Target, mitochondrial large ribosomal subunit protein uL30m from Ostreococcus: MSHLLVTLRRGTAGKPKTILQTLSALGLRKTRDARIVPNDAGARGKLNQVKHLVSVETLEDAERRVEALAKKRALRTPIVSEH

Starting nanobody, numbered sequentially along the chain: QVQLQESGGGLVQAGGSLRLSCAASGTISRVLSEGWYRQAPGKERELVAGIIGGEYLKYADSVKGRFTISRDNAKNTVYLQMNSLKPEDTAVYYCAVLSLDYSRGRRLYRYWGQGTQVTVSS

The predicted pose of the binder on its target:
């Protein structure tokens, strides 16, 4: 079973009560909040309701992206000495 | 800068047990996932056990029923209890945490420990 990383990207002011309830059920309150949810039909249904407000990626893809960025930084950054 | 520090590794006979600990040197903001990886010589690093989203436990098939991951929130420490150890469990074990780092605008960051050697003799 896979998991999804869901990040709130846009503000919630003026949104209908149903949208706010869905975001609350996902644990997303502030812009850039992120939560992990299971990749199942229930979670996807909730995410479809708020898809204009969130970004969704698999946890595996998020981890690969973070690791790739860390490797890129290590190649471009001078080595920190232990002197 | 927060660092992860593993402890509890060592040499043990087959059938024995070890308990690994992973402690953070400071506060990690939103922990999204955490767990243990291992890498044996000549092999790729593999997930051993993880806590995903603070509640979903995942184990590699090769360790199910023998290893247990747990977390002590008060001590901010993750444990890996390893029972019924086999020589094929011999590897360097790494602790890792994926976080949403509040101090960097809620950007994703992956912390790794330095690793602890586990050697299981026959």
């Amino acid at each position: 079973m896979s998991h999804l990383l869901v990040t709130l990207r846009r503000g919630t002011a003026g949104k209908p009560k149903t949208i706010l309830q869905t975001l609350s059920a996902l644990g997303l309150r502030k812009t850039r909040d992120a939560r992990i949810v299971p990749n199942d039909a229930g979670a996807r249904g909730k995410l479809n309701q708020v898809k204009h407000l969130v970004s969704v990626e698999t946890l595996e893809d998020a981890e690969r992206r973070v690791e790739a960025l860390a490797k890129k930084r290590a190649l471009r950054t001078p080595i920190v000495s232990e002197h | 800068q927060v660092q992860l520090q593993e402890s509890g590794g060592g040499l043990v006979q087959a059938g024995g047990s070890l308990r690994l600990s992973c402690a953070a040197s400071g506060t990690i903001s939103r922990v999204l996932s955490e767990g243990w990886y291992r890498q044996a010589p000549g092999k790729e690093r593999e997930l051993v056990a993880g806590i995903i989203g603070g509640e979903y436990l995942k184990y590699a098939d090769s360790v199910k029923g023998r290893f247990t991951i747990s977390r002590d929130n008060a001590k901010n420490t993750v444990y890996l209890q390893m029972n019924s150890l086999k020589p094929e469990d011999t590897a360097v074990y790494y602790c890792a945490v994926l976080s949403l780092d509040y101090s960097r605008g809620r950007r994703l960051y992956r912390y790794w420990g330095q690793g602890t050697q586990v050697t299981v003799s026959s």

The site spanned two kinds of target surface. Strands and loops presented Met1, His3, Leu5 and the stretch from Lys30 to Ile36, where charged side chains lay among exposed backbone groups. A helix beside them offered nonpolar Leu59 and Val66 and acidic Glu63 and Glu67. All structures and binding outcomes here were computed predictions, not experimental measurements.

## Mutant 1

Y56L+L100I was strongly disfavored by the calculation. In the starting design, CDR2's Tyr56 lay against target Met1 and His3, and CDR3's Leu100 against target Asp33 and Ala34. The mutant had no reliable docking arrangement, and either the lost ring or the new β-branch could have been responsible.

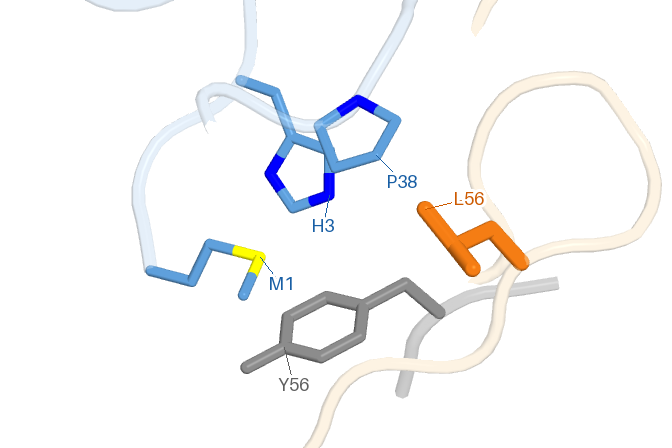
Y56L near target Met1, His3 and Pro38, with the old side chain in gray, the new in orange and target residues in blue. Throughout, dashed lines are the polar contacts of just the one model drawn; some don't hold up in repeat predictions, and the text doesn't count them.

## Mutant 2

R30E+S33W, both in CDR1, was predicted to bind much worse. Arg30 had sat near the like-charged target Arg35, while Ser33 hydrogen-bonded to target Glu63. No convincing complex formed in the model; a bulky indole may not have fitted the space of a serine.

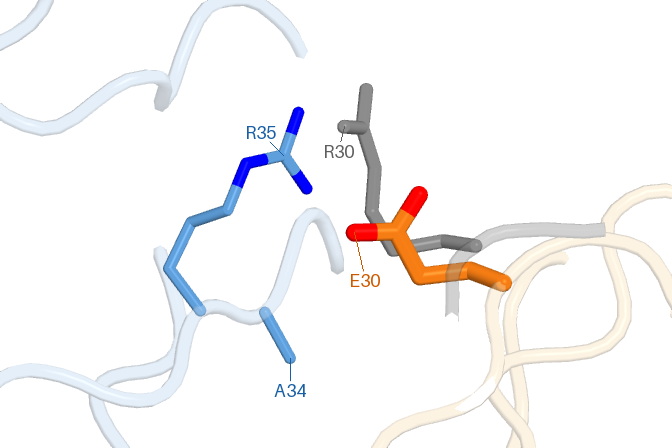
R30E beside target Ala34 and Arg35.

## Mutant 3

The calculation went heavily against R106H+L108F in CDR3. Arg106 had lain along target Arg32 and formed a salt bridge with target Asp33, while Leu108 contacted target Leu5 and Val66. The mutant could not be placed with confidence. Histidine is shorter and mostly neutral, and phenylalanine bulkier than leucine, so either could have spoiled the fit.

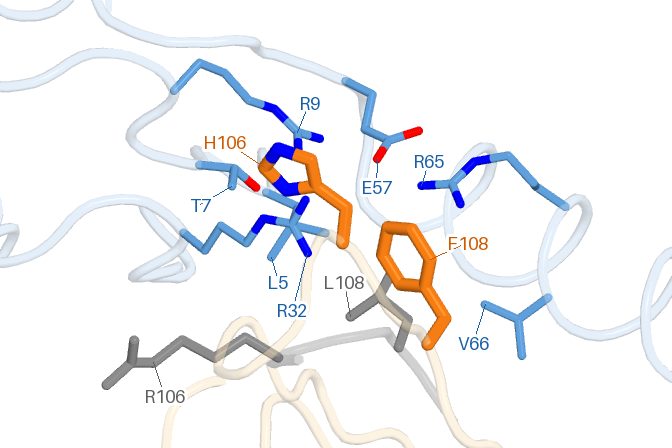
R106H+L108F overlaid on the earlier pose, with target residues including Leu5, Arg32 and Val66.

## Mutant 4

L32D+Y56Q was also predicted to bind far worse, with no dependable pose. Leu32 in CDR1 had rested on target Ile36, and Tyr56 on target Met1 and His3. Both replacements were more polar and probably suited those packing roles poorly.

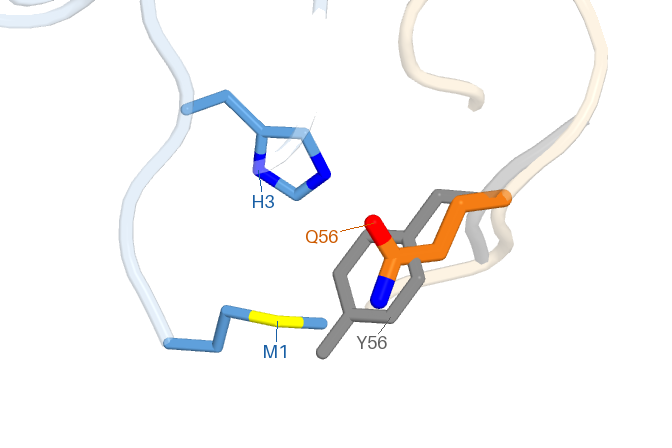
Y56Q overlaid on the earlier pose, beside target Met1 and His3.

## Mutant 5

Y109P was sharply disfavored, leaving the binding mode undefined. Tyr109 had only grazed target Val66 and Arg73, so its contacts offered little explanation. Proline restricts the backbone and lacks an amide hydrogen, and may have distorted CDR3.

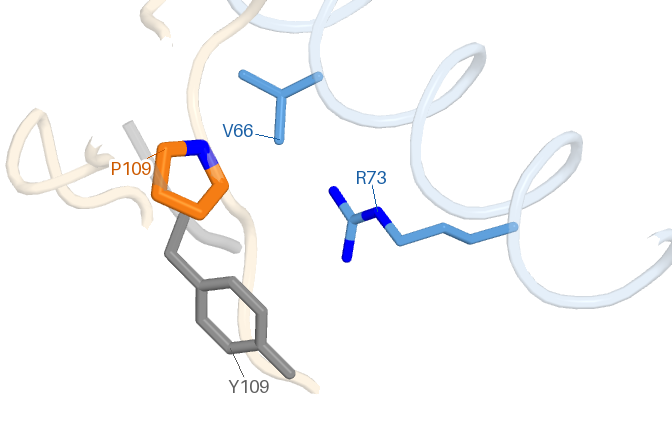
Y109P overlaid on the earlier pose, near target Val66 and Arg73.

## Mutant 6

S33V left predicted binding about the same and was not kept. Valine gave up the hydrogen bond to target Glu63 but reached target Leu59, while binder Arg110 stopped packing against Glu63. The new nonpolar contact apparently offset the losses.

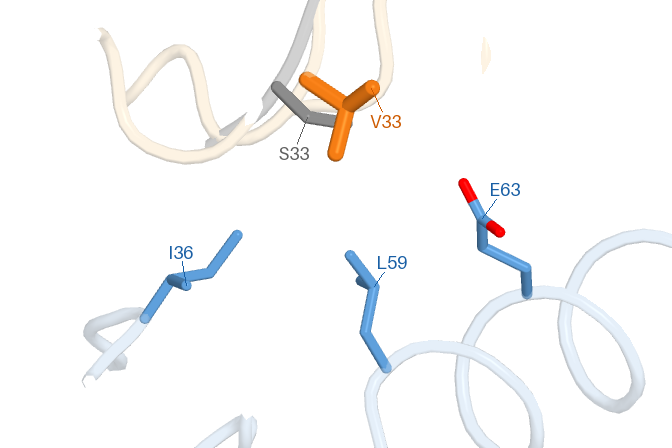
S33V among target Ile36, Leu59 and Glu63.

## Mutant 7

Y56L+R107Y fared much worse in the calculation and gave no trustworthy pose. Arg107 in CDR3 had made no lasting target contact, whereas Tyr56 had covered target Met1 and His3. Every mutant lacking that tyrosine had been disfavored, suggesting that its ring mattered, although it was never changed alone.

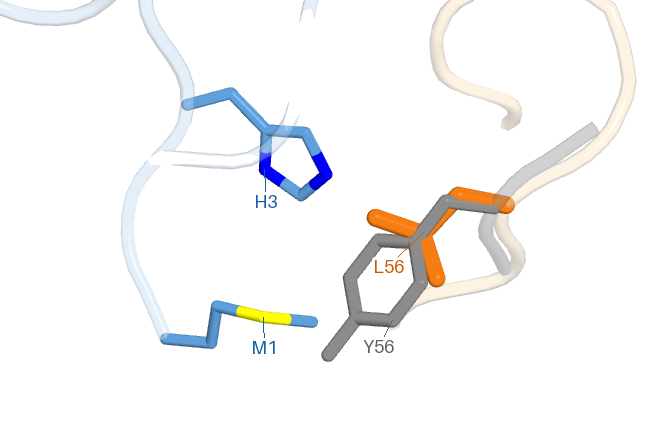
Y56L overlaid on the earlier pose, next to target Met1 and His3.

## Mutant 8

R30E alone made no appreciable difference to predicted binding, and the starting design remained the current lead. Glutamate turned the repulsion with target Arg35 into a salt bridge, but such pairs often gain little once the cost of shedding water is paid. This result pointed to Trp33 as the likely problem in mutant 2.

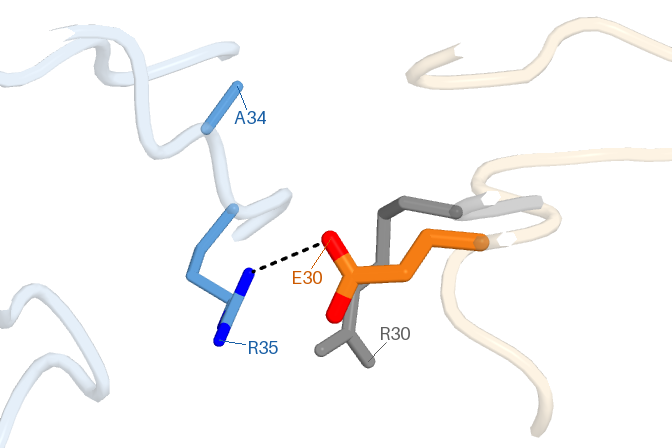
R30E with target Ala34 and Arg35.

## Mutant 9

L100N was strongly favored by the calculation and became the current lead. Asparagine kept leucine's packing against target Asp33 and Ala34 and added hydrogen bonds to the backbone of target Arg32 and Ala34. Nearby, binder Arg30 now touched target Asp33, and binder Leu32 touched target Ala34. An amide can both donate and accept hydrogen bonds, so it probably satisfied backbone groups that leucine could only cover.

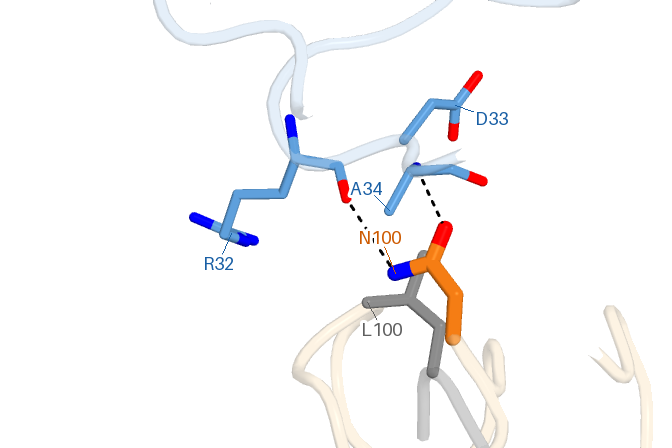
L100N against target Arg32, Asp33 and Ala34.

## Mutant 10

R110D was predicted to bind far worse than the current lead. Arg110 in CDR3 had formed salt bridges with target Glu63 and Glu67. Aspartate brought negative charge to this acidic patch, a likely reason that no credible pose remained.

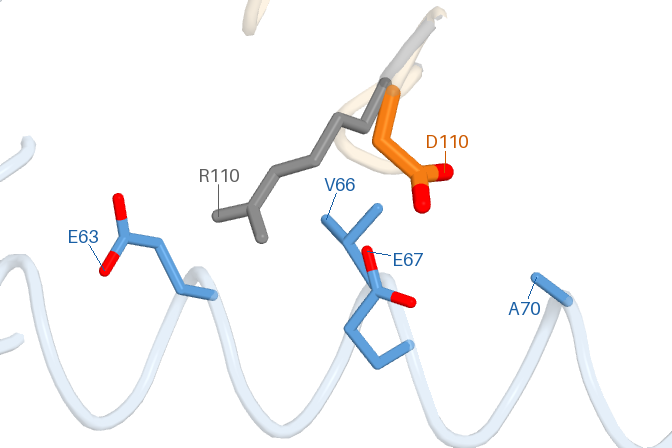
R110D overlaid on the earlier pose, with target Glu63, Val66, Glu67 and Ala70.

## Mutant 11

R30F+L98F was strongly disfavored. In the current lead, Arg30 paired with target Asp33 and hydrogen-bonded to the backbone of target Ala34, while CDR3's Leu98 only brushed the helix. The mutant docked differently, with Phe30 on target Leu8 and Arg9, and Phe98 on target Val66, Leu69 and Ala70. These contacts belonged to another pose and said little about either ring in the original one.

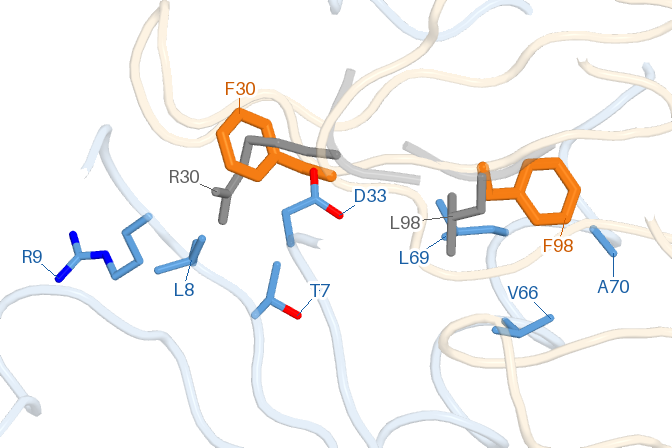
R30F+L98F with the old binder overlaid on the new pose, near target Leu8, Arg9, Val66, Leu69 and Ala70.

## Mutant 12

Predicted binding fell steeply with R30S+N100D, and the docking became uncertain. Serine could not replace Arg30's salt bridge to target Asp33. Aspartate matched Asn100 in shape but could not donate hydrogen bonds to the target backbone, and it brought a like charge toward Asp33. Either edit may have contributed.

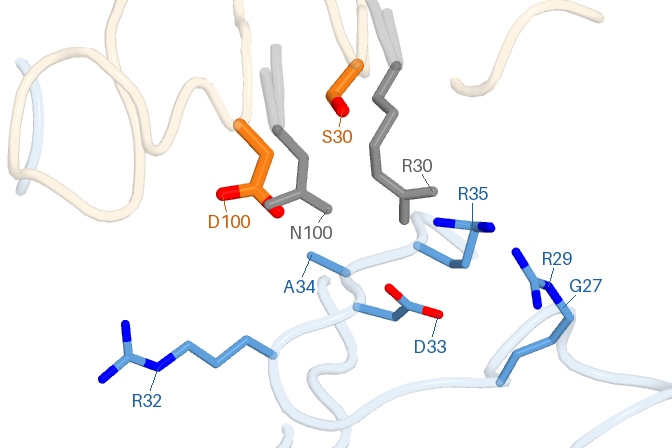
R30S+N100D beside target Arg29, Arg32, Asp33, Ala34 and Arg35.

## Mutant 13

N100R+R106H was predicted to bind much worse. Arg100 still touched target Ala34 but lost asparagine's backbone hydrogen bonds and approached the positive target Arg9. His106 retained contact with target Arg32, but lacked arginine's salt bridge to target Asp33 and hydrogen bond to the target Thr31 backbone. Both edits thus thinned the same polar network.

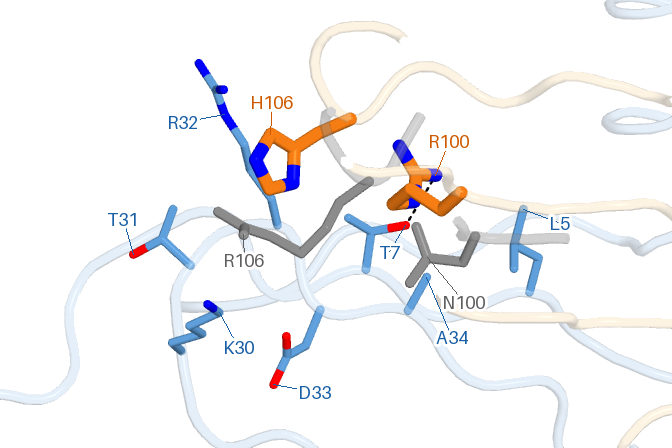
N100R+R106H with target residues including Lys30 through Ala34.

## Mutant 14

The single edit N100A was heavily disfavored. Alanine made no side-chain hydrogen bonds and scarcely reached target Ala34. Binder Gly105 also lost its hydrogen bond to target Arg32, and binder Arg106 its contacts with target Lys30 and Thr31. Asn100 therefore seemed to hold the neighboring part of CDR3 in place.

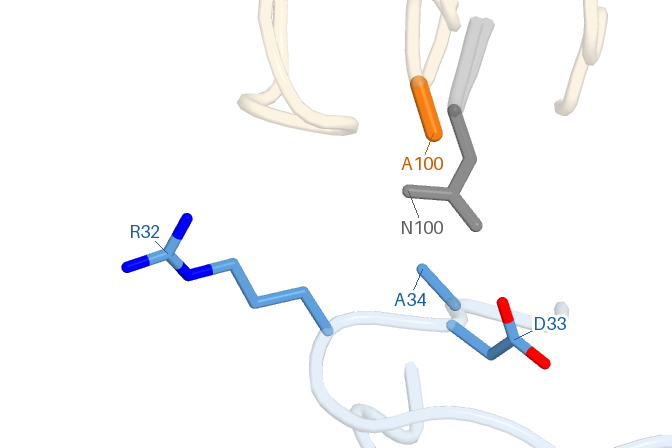
N100A next to target Arg32, Asp33 and Ala34.

## Mutant 15

R106Q brought a large drop in predicted binding. Arginine's contacts along target Lys30 to Asp33 vanished, and glutamine instead hydrogen-bonded to target Arg73. Binder residues 30 and 32 also lost their hold on target Ala34. Despite its basic neighbors on the target, arginine evidently supplied reach and charge that a neutral amide could not.

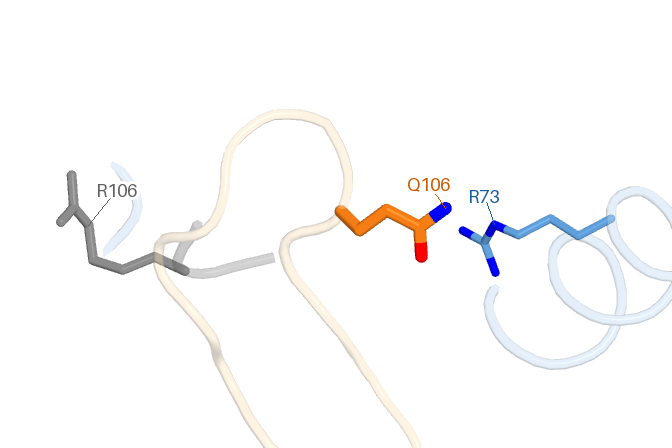
R106Q near target Arg73, with the old binder overlaid on the new pose.

## Mutant 16

R30I+S99A was favored and, added to L100N, became the current lead. Ile30 gave up arginine's polar bonds but escaped repulsion from target Arg29 and Arg35, and packed against the latter. Position 99 in CDR3 made no persistent target contact before or after. Binder Tyr102 gained a hydrogen bond to target Asp33 and binder Leu98 settled on target Val66, while binder Ile52 left target Ile36. Charge relief or a subtle change in loop shape could have explained the gain; the edits were not tested separately.

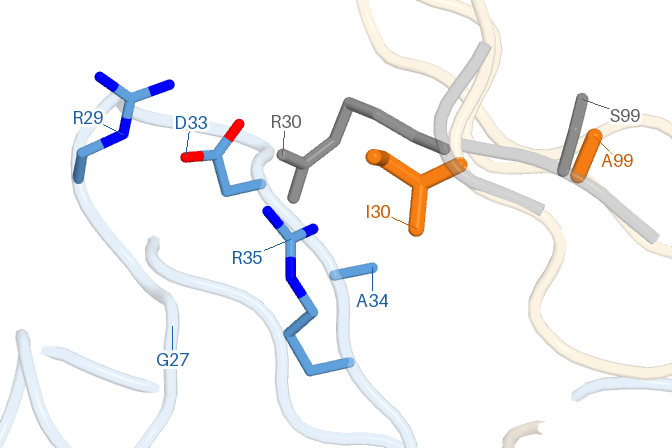
R30I+S99A with target Gly27, Arg29, Asp33, Ala34 and Arg35.

## Mutant 17

L98F+R110K was predicted to bind better, and both edits joined the current lead. Where Leu98 had packed only against target Val66, Phe98 also reached target Leu5, Leu59, Ala62 and Glu63, apparently filling the space between strand and helix. Lys110 kept arginine's salt bridge to target Glu63 and also paired with target Glu67. Either could have helped. L98F had appeared in the disfavored mutant 11 too, so its effect had to be read alongside the accompanying edits.

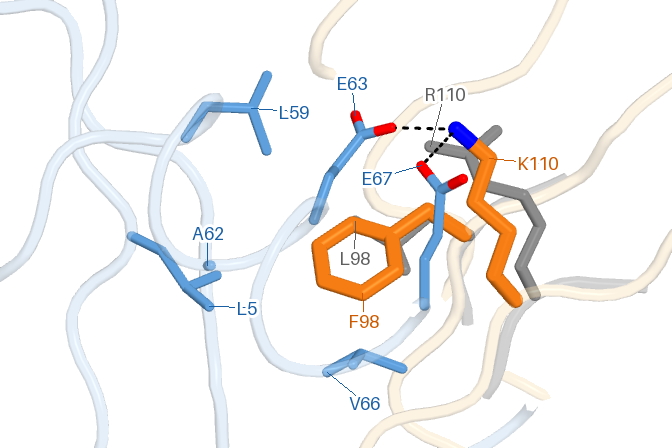
L98F+R110K among target Leu5, Leu59, Ala62, Glu63, Val66 and Glu67.

## Mutant 18

G53L+F98I was strongly disfavored and yielded no reliable complex. Gly53 in CDR2 had just skimmed target Ile36 and may have had no room for a side chain. Isoleucine, meanwhile, probably could not span the surface from target Leu5 to Val66 as Phe98 had.

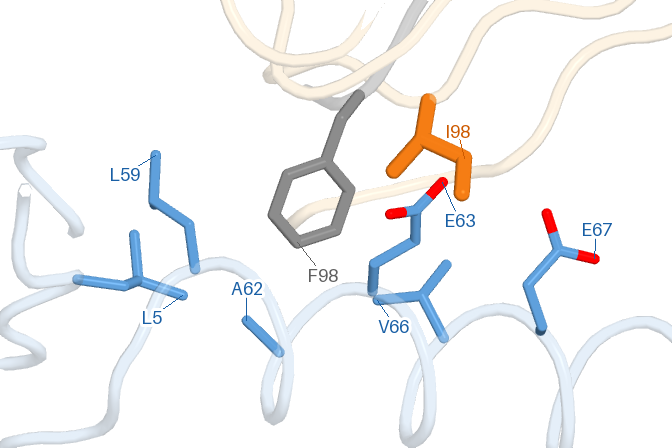
F98I with target Leu5, Leu59, Ala62, Glu63, Val66 and Glu67.

## The resulting design

Mutant 17, carrying R30I+L98F+S99A+L100N+R110K, was the best overall, with a confidently modelled interface and far better predicted binding than the starting design.

Final nanobody: QVQLQESGGGLVQAGGSLRLSCAASGTISIVLSEGWYRQAPGKERELVAGIIGGEYLKYADSVKGRFTISRDNAKNTVYLQMNSLKPEDTAVYYCAVFANDYSRGRRLYKYWGQGTQVTVSS

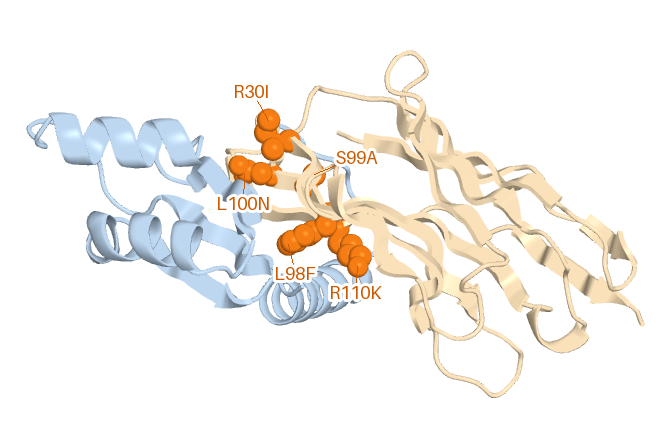
The final complex, with the target in pale blue, the binder in pale orange and side chains that differ from the start as orange spheres.

The predictions favored a binder that gripped target residues 30 to 35 through polar groups. The clearest preference was for asparagine at binder position 100, bonded to the backbone of target Arg32 and Ala34. Arginine at 106 paired with target Asp33, supported by binder Tyr102 and Gly105. On the helical side, the calculations favored a positive side chain at 110, facing target Glu63 and Glu67.

Packing completed the modelled interface, though its parts were not tested singly: binder Phe98 and Leu108 over target Leu5 and Val66, binder Ile30 and Leu32 against target Arg35, and binder Tyr56 on target Met1 and His3. Binder position 33 accepted serine or valine, and position 30 tolerated a charge reversal.

The edits most clearly to avoid were alanine at 100, glutamine at 106, proline at 109 and aspartate at 110. Paired edits also cautioned against added bulk at 33, 53 or 108, charge at 32 or 100, and loss of the rings at 56 and 98.